A tryptophan on a helix, close to the edge of a β-strand, marks the site addressed here on a NIPSNAP family protein from Hyphomicrobiales. The binder was a 120-residue nanobody, numbered sequentially along its chain. All structures were computed, and the changes in binding came from a model's assessment of those interfaces rather than from experiment.

Target sequence: MFVEQRTYTFRPGTMARWLKKYEADGLDLQKKHLGRPLGFFTTEFGNLHQVILMWGFDSLDDRDRRRAAMNADPAWQKYMSEIWEMGAIETQENRILKPTAFSPPLP

Starting nanobody sequence: QVQLVESGGGLVQPGGSLRLSCAASGFTFRGSDNSWVRQAPGEGFEWVSSISAGGTTYDGDSAKGRFTTSRDDAKNTLYLQMSNLQPEDTGVYYCATLHRVSPNLYRYSWGQGTQVTVSS

Predicted starting complex, target first:
């Protein structure tokens, strides 16, 4: 089991617009392909203007297959084109995590 | 420093052709995802096309059948070959990239744009 944490940092004033677009048009597409959402967060302290998305995968091969299928989906390609047009995201940080033996069970 | 420099724009008559270039520097171009986006006067941005790190292209409705996106990793350059240009294609054309800046960090970067004007 691996967890991918994606942290997006936004230009000031753009995060709420991105979140609304994601919830409306992107979230269900990602759930369809990635299958195991573990959490979606904003930061309360530290670097504000960040969204954190966490996804669970059985293996790194499972992650690669699922993300490749998502990137090939025309609906996802259209969503991503709209995200390019919005221009809200400045950076994207990706981390691959393993649960510890004492971690609470993941869904 | 990351730089994306578009060139090849200009004035062309309807039905004409242009080839846009985007010279990339300051990051590992091989492995980035790249897009062409345009903005007509007084309008928002319109996605034109994208090319993945693996060379797969994705075309918007305005590009299908007329525009071809390609990349040359040896020259760190993204290209847009435009044919049968029409007045509606007039605008500023930008290259944009999702590129790695460190092992687990990616940046969305945009160039300054190149003007394309289609007018008789």
């Amino acid at each position: 089991m691996f967890v991918e944490q994606r942290t997006y940092t936004f230009r000031p004033g753009t995060m709420a617009r991105w979140l609304k677009k994601y919830e409306a048009d992107g979230l269900d597409l990602q759930k369809k392909h990635l299958g195991r959402p573990l959490g979606f967060f904003t930061t309360e302290f530290g670097n504000l203007h960040q969204v954190i998305l966490m996804w669970g995968f059985d293996s790194l091969d499972d992650r690669d297959r699922r993300r490749a299928a998502m990137n090939a989906d025309p609906a996802w390609q259209k969503y991503m084109s709209e995200i390019w047009e919005m221009g809200a995201i400045e950076t994207q940080e990706n981390r691959i995590l393993k649960p510890t033996a004492f971690s609470p069970p993941l869904p | 420093q990351v730089q994306l420099v578009e060139s090849g724009g200009g004035l062309v008559q309807p039905g004409g052709s242009l080839r846009l270039s985007c010279a990339a520097s300051g990051f590992t171009f091989r492995g980035s995802d790249n897009s062409w986006v345009r903005q007509a006067p007084g309008e928002g941005f319109e996605w034109v096309s994208s090319i993945s790190a693996g060379g797969t292209t994705y075309d918007g409705d305005s590009a299908k059948g007329r525009f071809t996106t390609s990349r040359d990793d040896a020259k760190n350059t993204l290209y847009l070959q435009m044919s049968n240009l029409q007045p509606e294609d007039t605008g500023v054309y930008y290259c944009a990239t999702l590129h790695r800046v460190s092992p687990n960090l990616y940046r969305y970067s945009w160039g300054q744009g190149t003007q394309v004007t289609v007018s008789s």

In the starting model, nanobody CDR3 residues 104 to 108 ran along the target strand from E90 to N94, held by backbone hydrogen bonds. Nanobody A96 and Y108 lay against the target's tryptophan, W84. Framework residues F45 and W47 met target E85, with W47 also covering S81, while Y58 in CDR2 rested on target Q77. All mutations were in the nanobody, and each variant was built on and compared with the running best, initially this design.

L105W was predicted to diminish binding greatly. The CDR3 leucine had packed against target E93, whereas the tryptophan variant could not be placed reliably. An indole may have been too bulky to fit beside the paired strands.

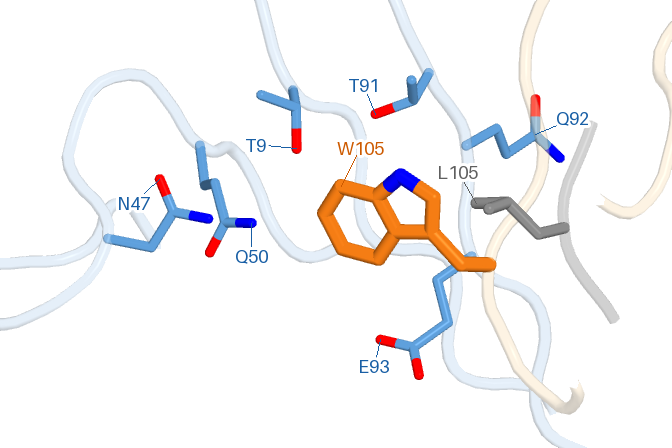
L105W near target T91, Q92 and E93, with the old side chain in gray, the new one in orange and target residues in blue. Only one of the repeated predictions is pictured each time, with dashes for its possible hydrogen bonds; the text follows the consensus of the predictions, so the two can differ.

A96D was predicted to be harmful. The alanine, at the base of CDR3, had touched target W84, and no dependable pose emerged with aspartate. Burying a carboxylate against an aromatic ring would cost hydration with little in return, a plausible reason for the loss.

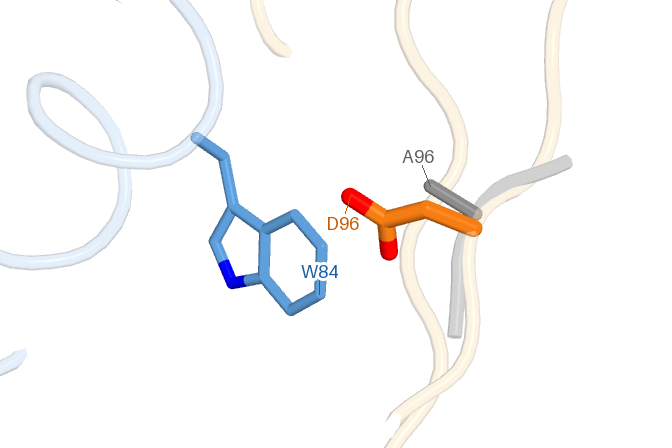
A96D beside target W84, with the variant laid onto the earlier design's pose.

S35G was predicted to boost binding and became the running best. The CDR1 serine had only grazed target W84, and glycine made no persistent contact, but nanobody W47 now packed against W84. Removing the small polar side chain apparently let the two tryptophans meet.

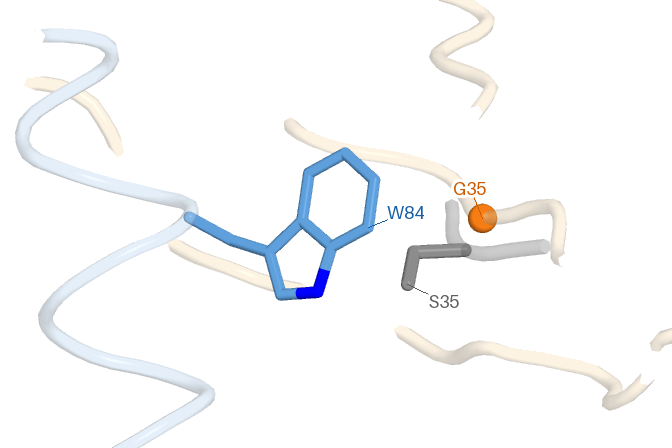
S35G beside target W84.

L98F+N104F was expected to be a much weaker binder. In CDR3, L98 had rested on target W84, while N104 had hydrogen-bonded to target E93 and paired with the backbone of N94. The variant's position on the target was uncertain. Phenylalanine lacks asparagine's hydrogen-bonding amide and could also have crowded W84 at position 98, but the two effects were not separated.

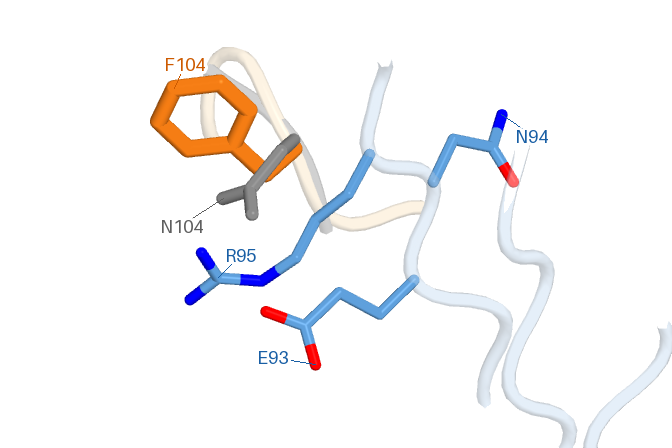
N104F near target E93, N94 and R95.

R107Q was a poorer predicted binder. The CDR3 arginine had packed on target T91, whereas glutamine only brushed T91 and E90. The shorter side chain probably covered the strand less well. Losing a positive charge near E90 may also have mattered, although no salt bridge had been seen.

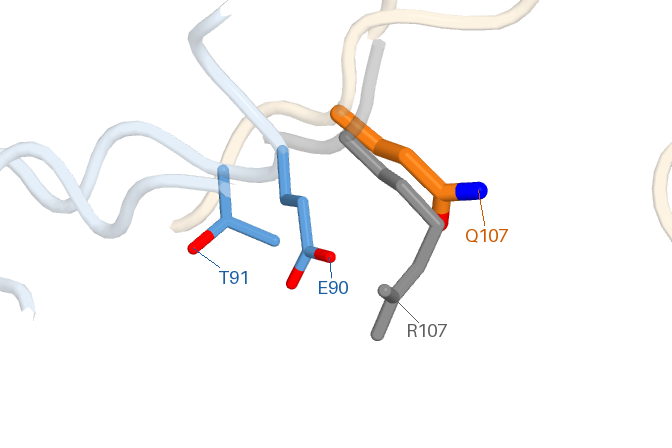
R107Q near target E90 and T91.

Y58F was predicted to be harmless but no improvement, and was not kept. Phenylalanine preserved the CDR2 tyrosine's contact with target Q77 and also reached K78. The hydroxyl thus seemed dispensable, and the added contact brought no evident benefit.

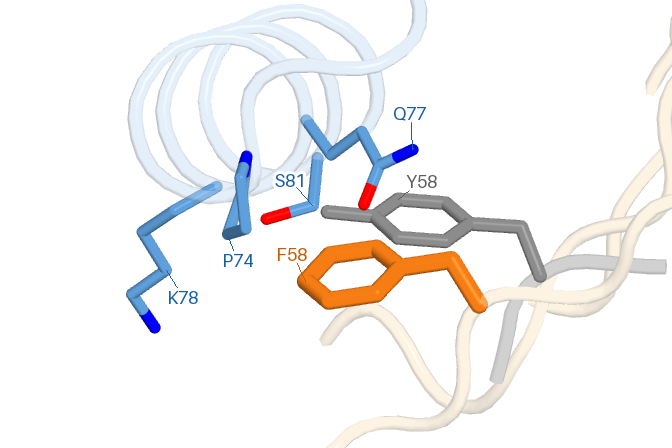
Y58F near target Q77, K78 and S81.

Y58F+Y108E was predicted to bind far worse. Besides the Y58 contact with target Q77, the running best had Y108 of CDR3 packed against target W84 and I89, with its backbone bonded to E90. The variant had no trustworthy pose. Because Y58F alone had been neutral, suspicion fell on the glutamate, which replaced an aromatic ring with a charge beside a hydrophobic patch.

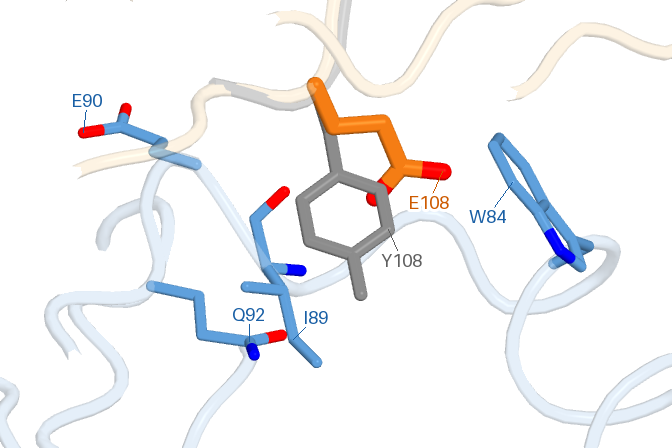
Y108E near target W84, I89, E90 and Q92, with the variant laid onto the earlier design's pose.

T97M was expected to be a weaker binder. Both threonine and methionine at this CDR3 position made only glancing contact with target W84, but the packing of nanobody W47 on W84 disappeared. The longer, unbranched side chain may have shifted its neighbors and undone the fit gained with G35.

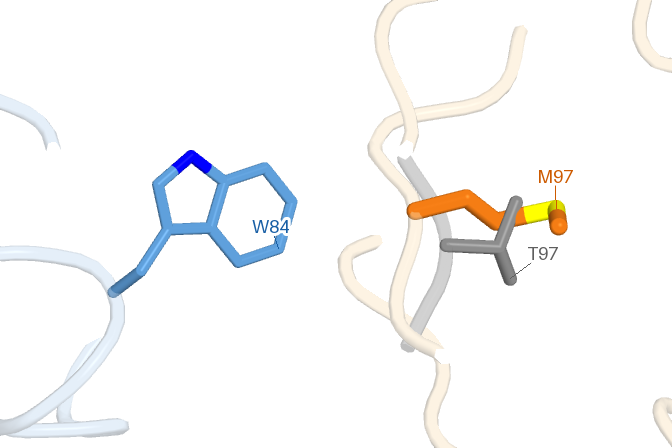
T97M near target W84.

Y106Q was predicted to be helpful and joined S35G in the running best. Glutamine retained the tyrosine's backbone pairing with target Q92 and added a hydrogen bond to that residue. Elsewhere in CDR3, L98 gained contact with target Q92 and L105 with T91. A flexible amide seemed to suit this polar strand better than a large ring, perhaps letting the loop settle closer.

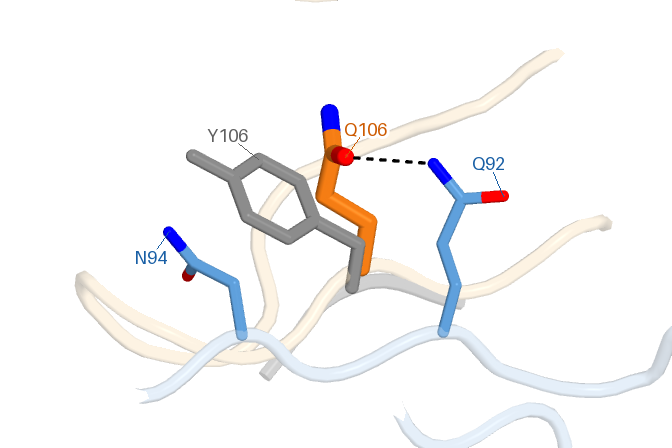
Y106Q near target Q92 and N94.

The reversion G35S was predicted to diminish binding. Unlike glycine, the restored CDR1 serine pressed directly against target W84. A gained contact was therefore not necessarily useful, and the result supported the inference that W84 was better accommodated with no side chain at nanobody position 35.

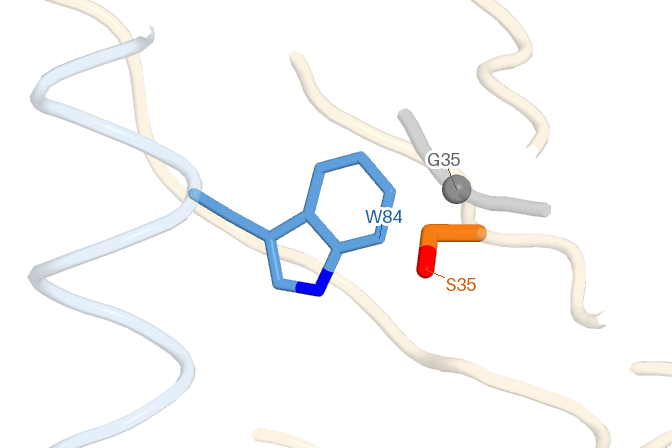
G35S beside target W84.

R107S was predicted to be very harmful. Arginine had lain across target T91, and with serine the model found no convincing arrangement of the complex. Serine offers neither the reach nor the charge of arginine, so it may have removed even the marginal contact that glutamine had kept.

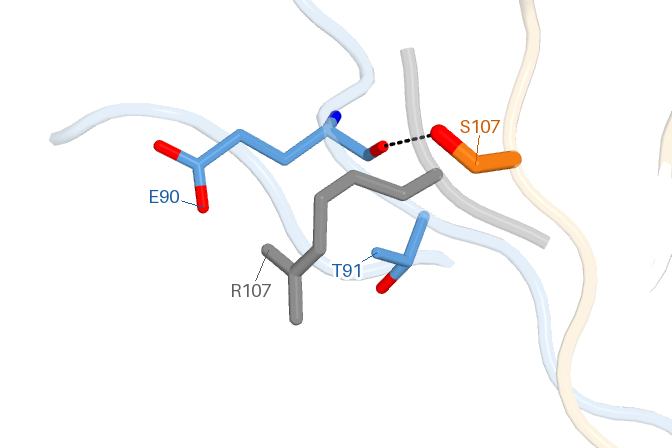
R107S near target E90 and T91.

Y108T gave a much poorer predicted binder. The tyrosine had bridged target W84 and I89 while pairing with the E90 backbone, and the threonine variant was not docked with any certainty. Threonine is uncharged and well suited to strands, so the missing ring was the likely problem, as it may also have been with glutamate.

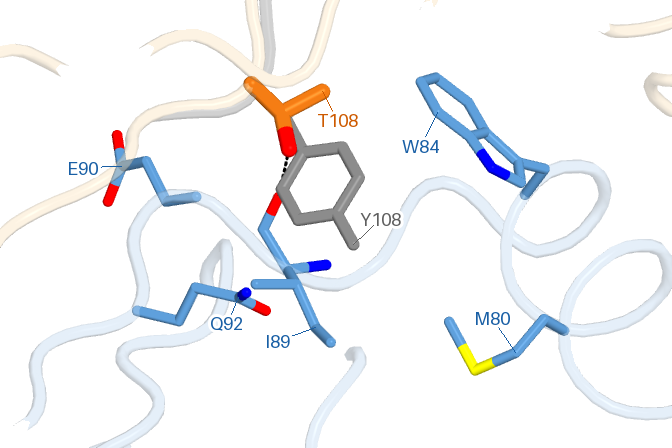
Y108T near target W84, I89, E90 and Q92.

R107Y was predicted to bind much worse. In place of arginine's contact with target T91, no reliable interface was obtained. Bulk alone evidently did not replace arginine. Together with the glutamine and serine results, this suggested a need for a long, flexible, positively charged side chain beside the acidic strand.

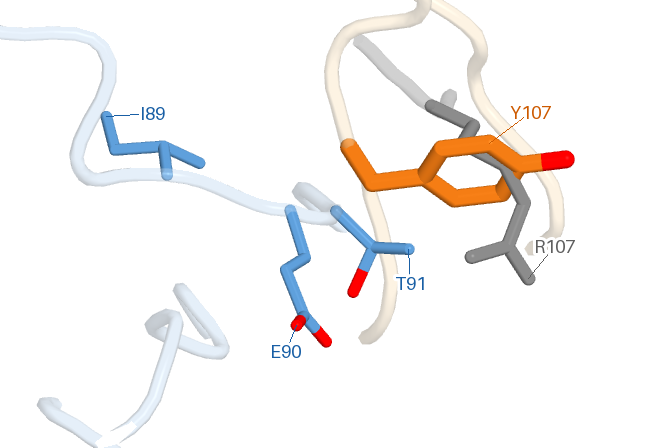
R107Y near target I89, E90 and T91, with the variant laid onto the earlier design's pose.

Y58P+Y108T was expected to be a far weaker binder. It removed the rings that had met target Q77 and the W84 and I89 patch, respectively, and its pose remained unresolved. Proline may have distorted the backbone at the end of CDR2, but Y108T alone had already caused a large predicted loss, so the proline's effect could not be judged.

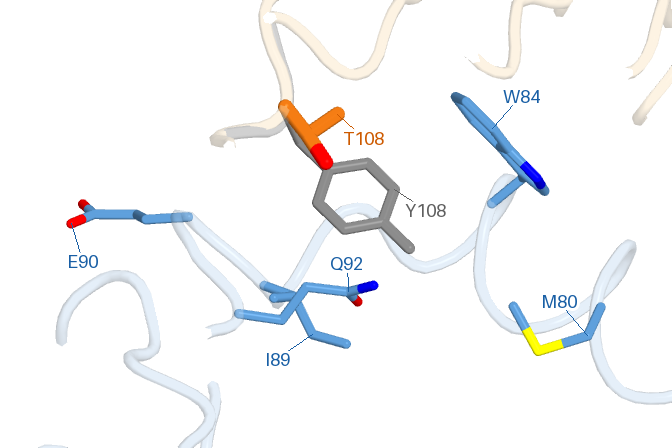
Y108T near target W84, I89, E90 and Q92, with the double variant laid onto the earlier design's pose.

Y58G+A96F was predicted to boost binding, and both mutations entered the running best. Glycine gave up the tyrosine's contact with target Q77, while phenylalanine took over alanine's packing on target W84. Nanobody S50 now touched W84 and Y108 hydrogen-bonded to it, whereas L98 lost contact with it. A larger hydrophobic face at position 96 could have enclosed the indole more fully, and removing Y58 could have let the nanobody shift. Neither mutation was tested alone, so the gain belonged to the pair.

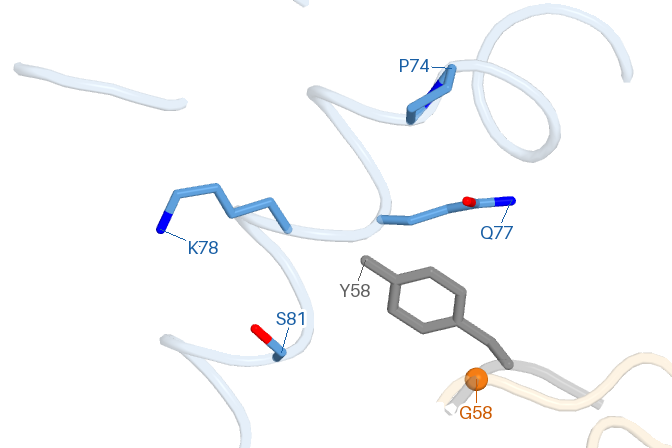
Y58G near target Q77, K78 and S81.

G35S+G58W was a poorer predicted binder. Neither glycine had made lasting contact with the target. The serine in CDR1 now skimmed target W84, and the tryptophan in CDR2 restored packing on Q77. Since G35S had been unfavorable on its own earlier, it might have accounted for the loss, leaving the tryptophan's contribution unclear.

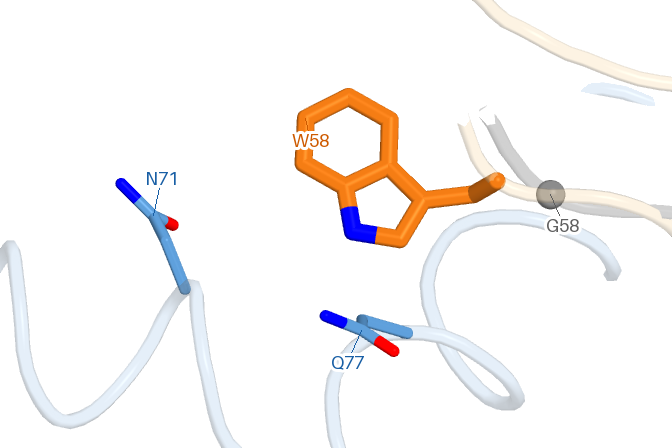
G58W near target N71 and Q77.

The best design overall was S35G+Y58G+A96F+Y106Q. It was predicted to bind far better than the starting nanobody, and its interface was modelled with confidence.

Final nanobody sequence: QVQLVESGGGLVQPGGSLRLSCAASGFTFRGSDNGWVRQAPGEGFEWVSSISAGGTTGDGDSAKGRFTTSRDDAKNTLYLQMSNLQPEDTGVYYCFTLHRVSPNLQRYSWGQGTQVTVSS

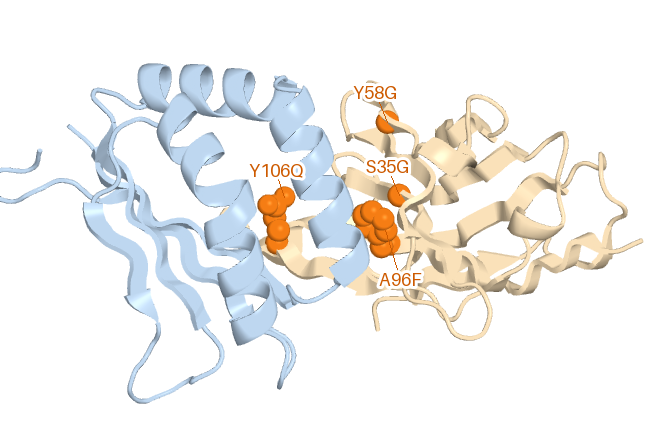
The final complex, with the target in pale blue, the nanobody in pale orange and side chains that differ from the start as orange spheres.

Taken together, the predictions favored a largely aromatic enclosure for target W84, formed by nanobody W47, F96 and Y108 with help from S50, and with glycine at position 35 apparently leaving room. Y108 also covered target I89, while F45 and W47 stayed against the helix at E85. Along the target strand, the predictions favored backbone pairing through nanobody positions 104, 106 and 108, with glutamine at 106 bonding to Q92, arginine at 107 lying over T91 and leucine at 105 against E93. N104 supplied further hydrogen bonds, although it was never changed alone. Contact with target Q77 appeared dispensable. The changes to avoid, as predicted, were acidic residues facing W84, serine at 35, methionine at 97, tryptophan at 105, and loss of the arginine at 107 or the aromatic ring at 108.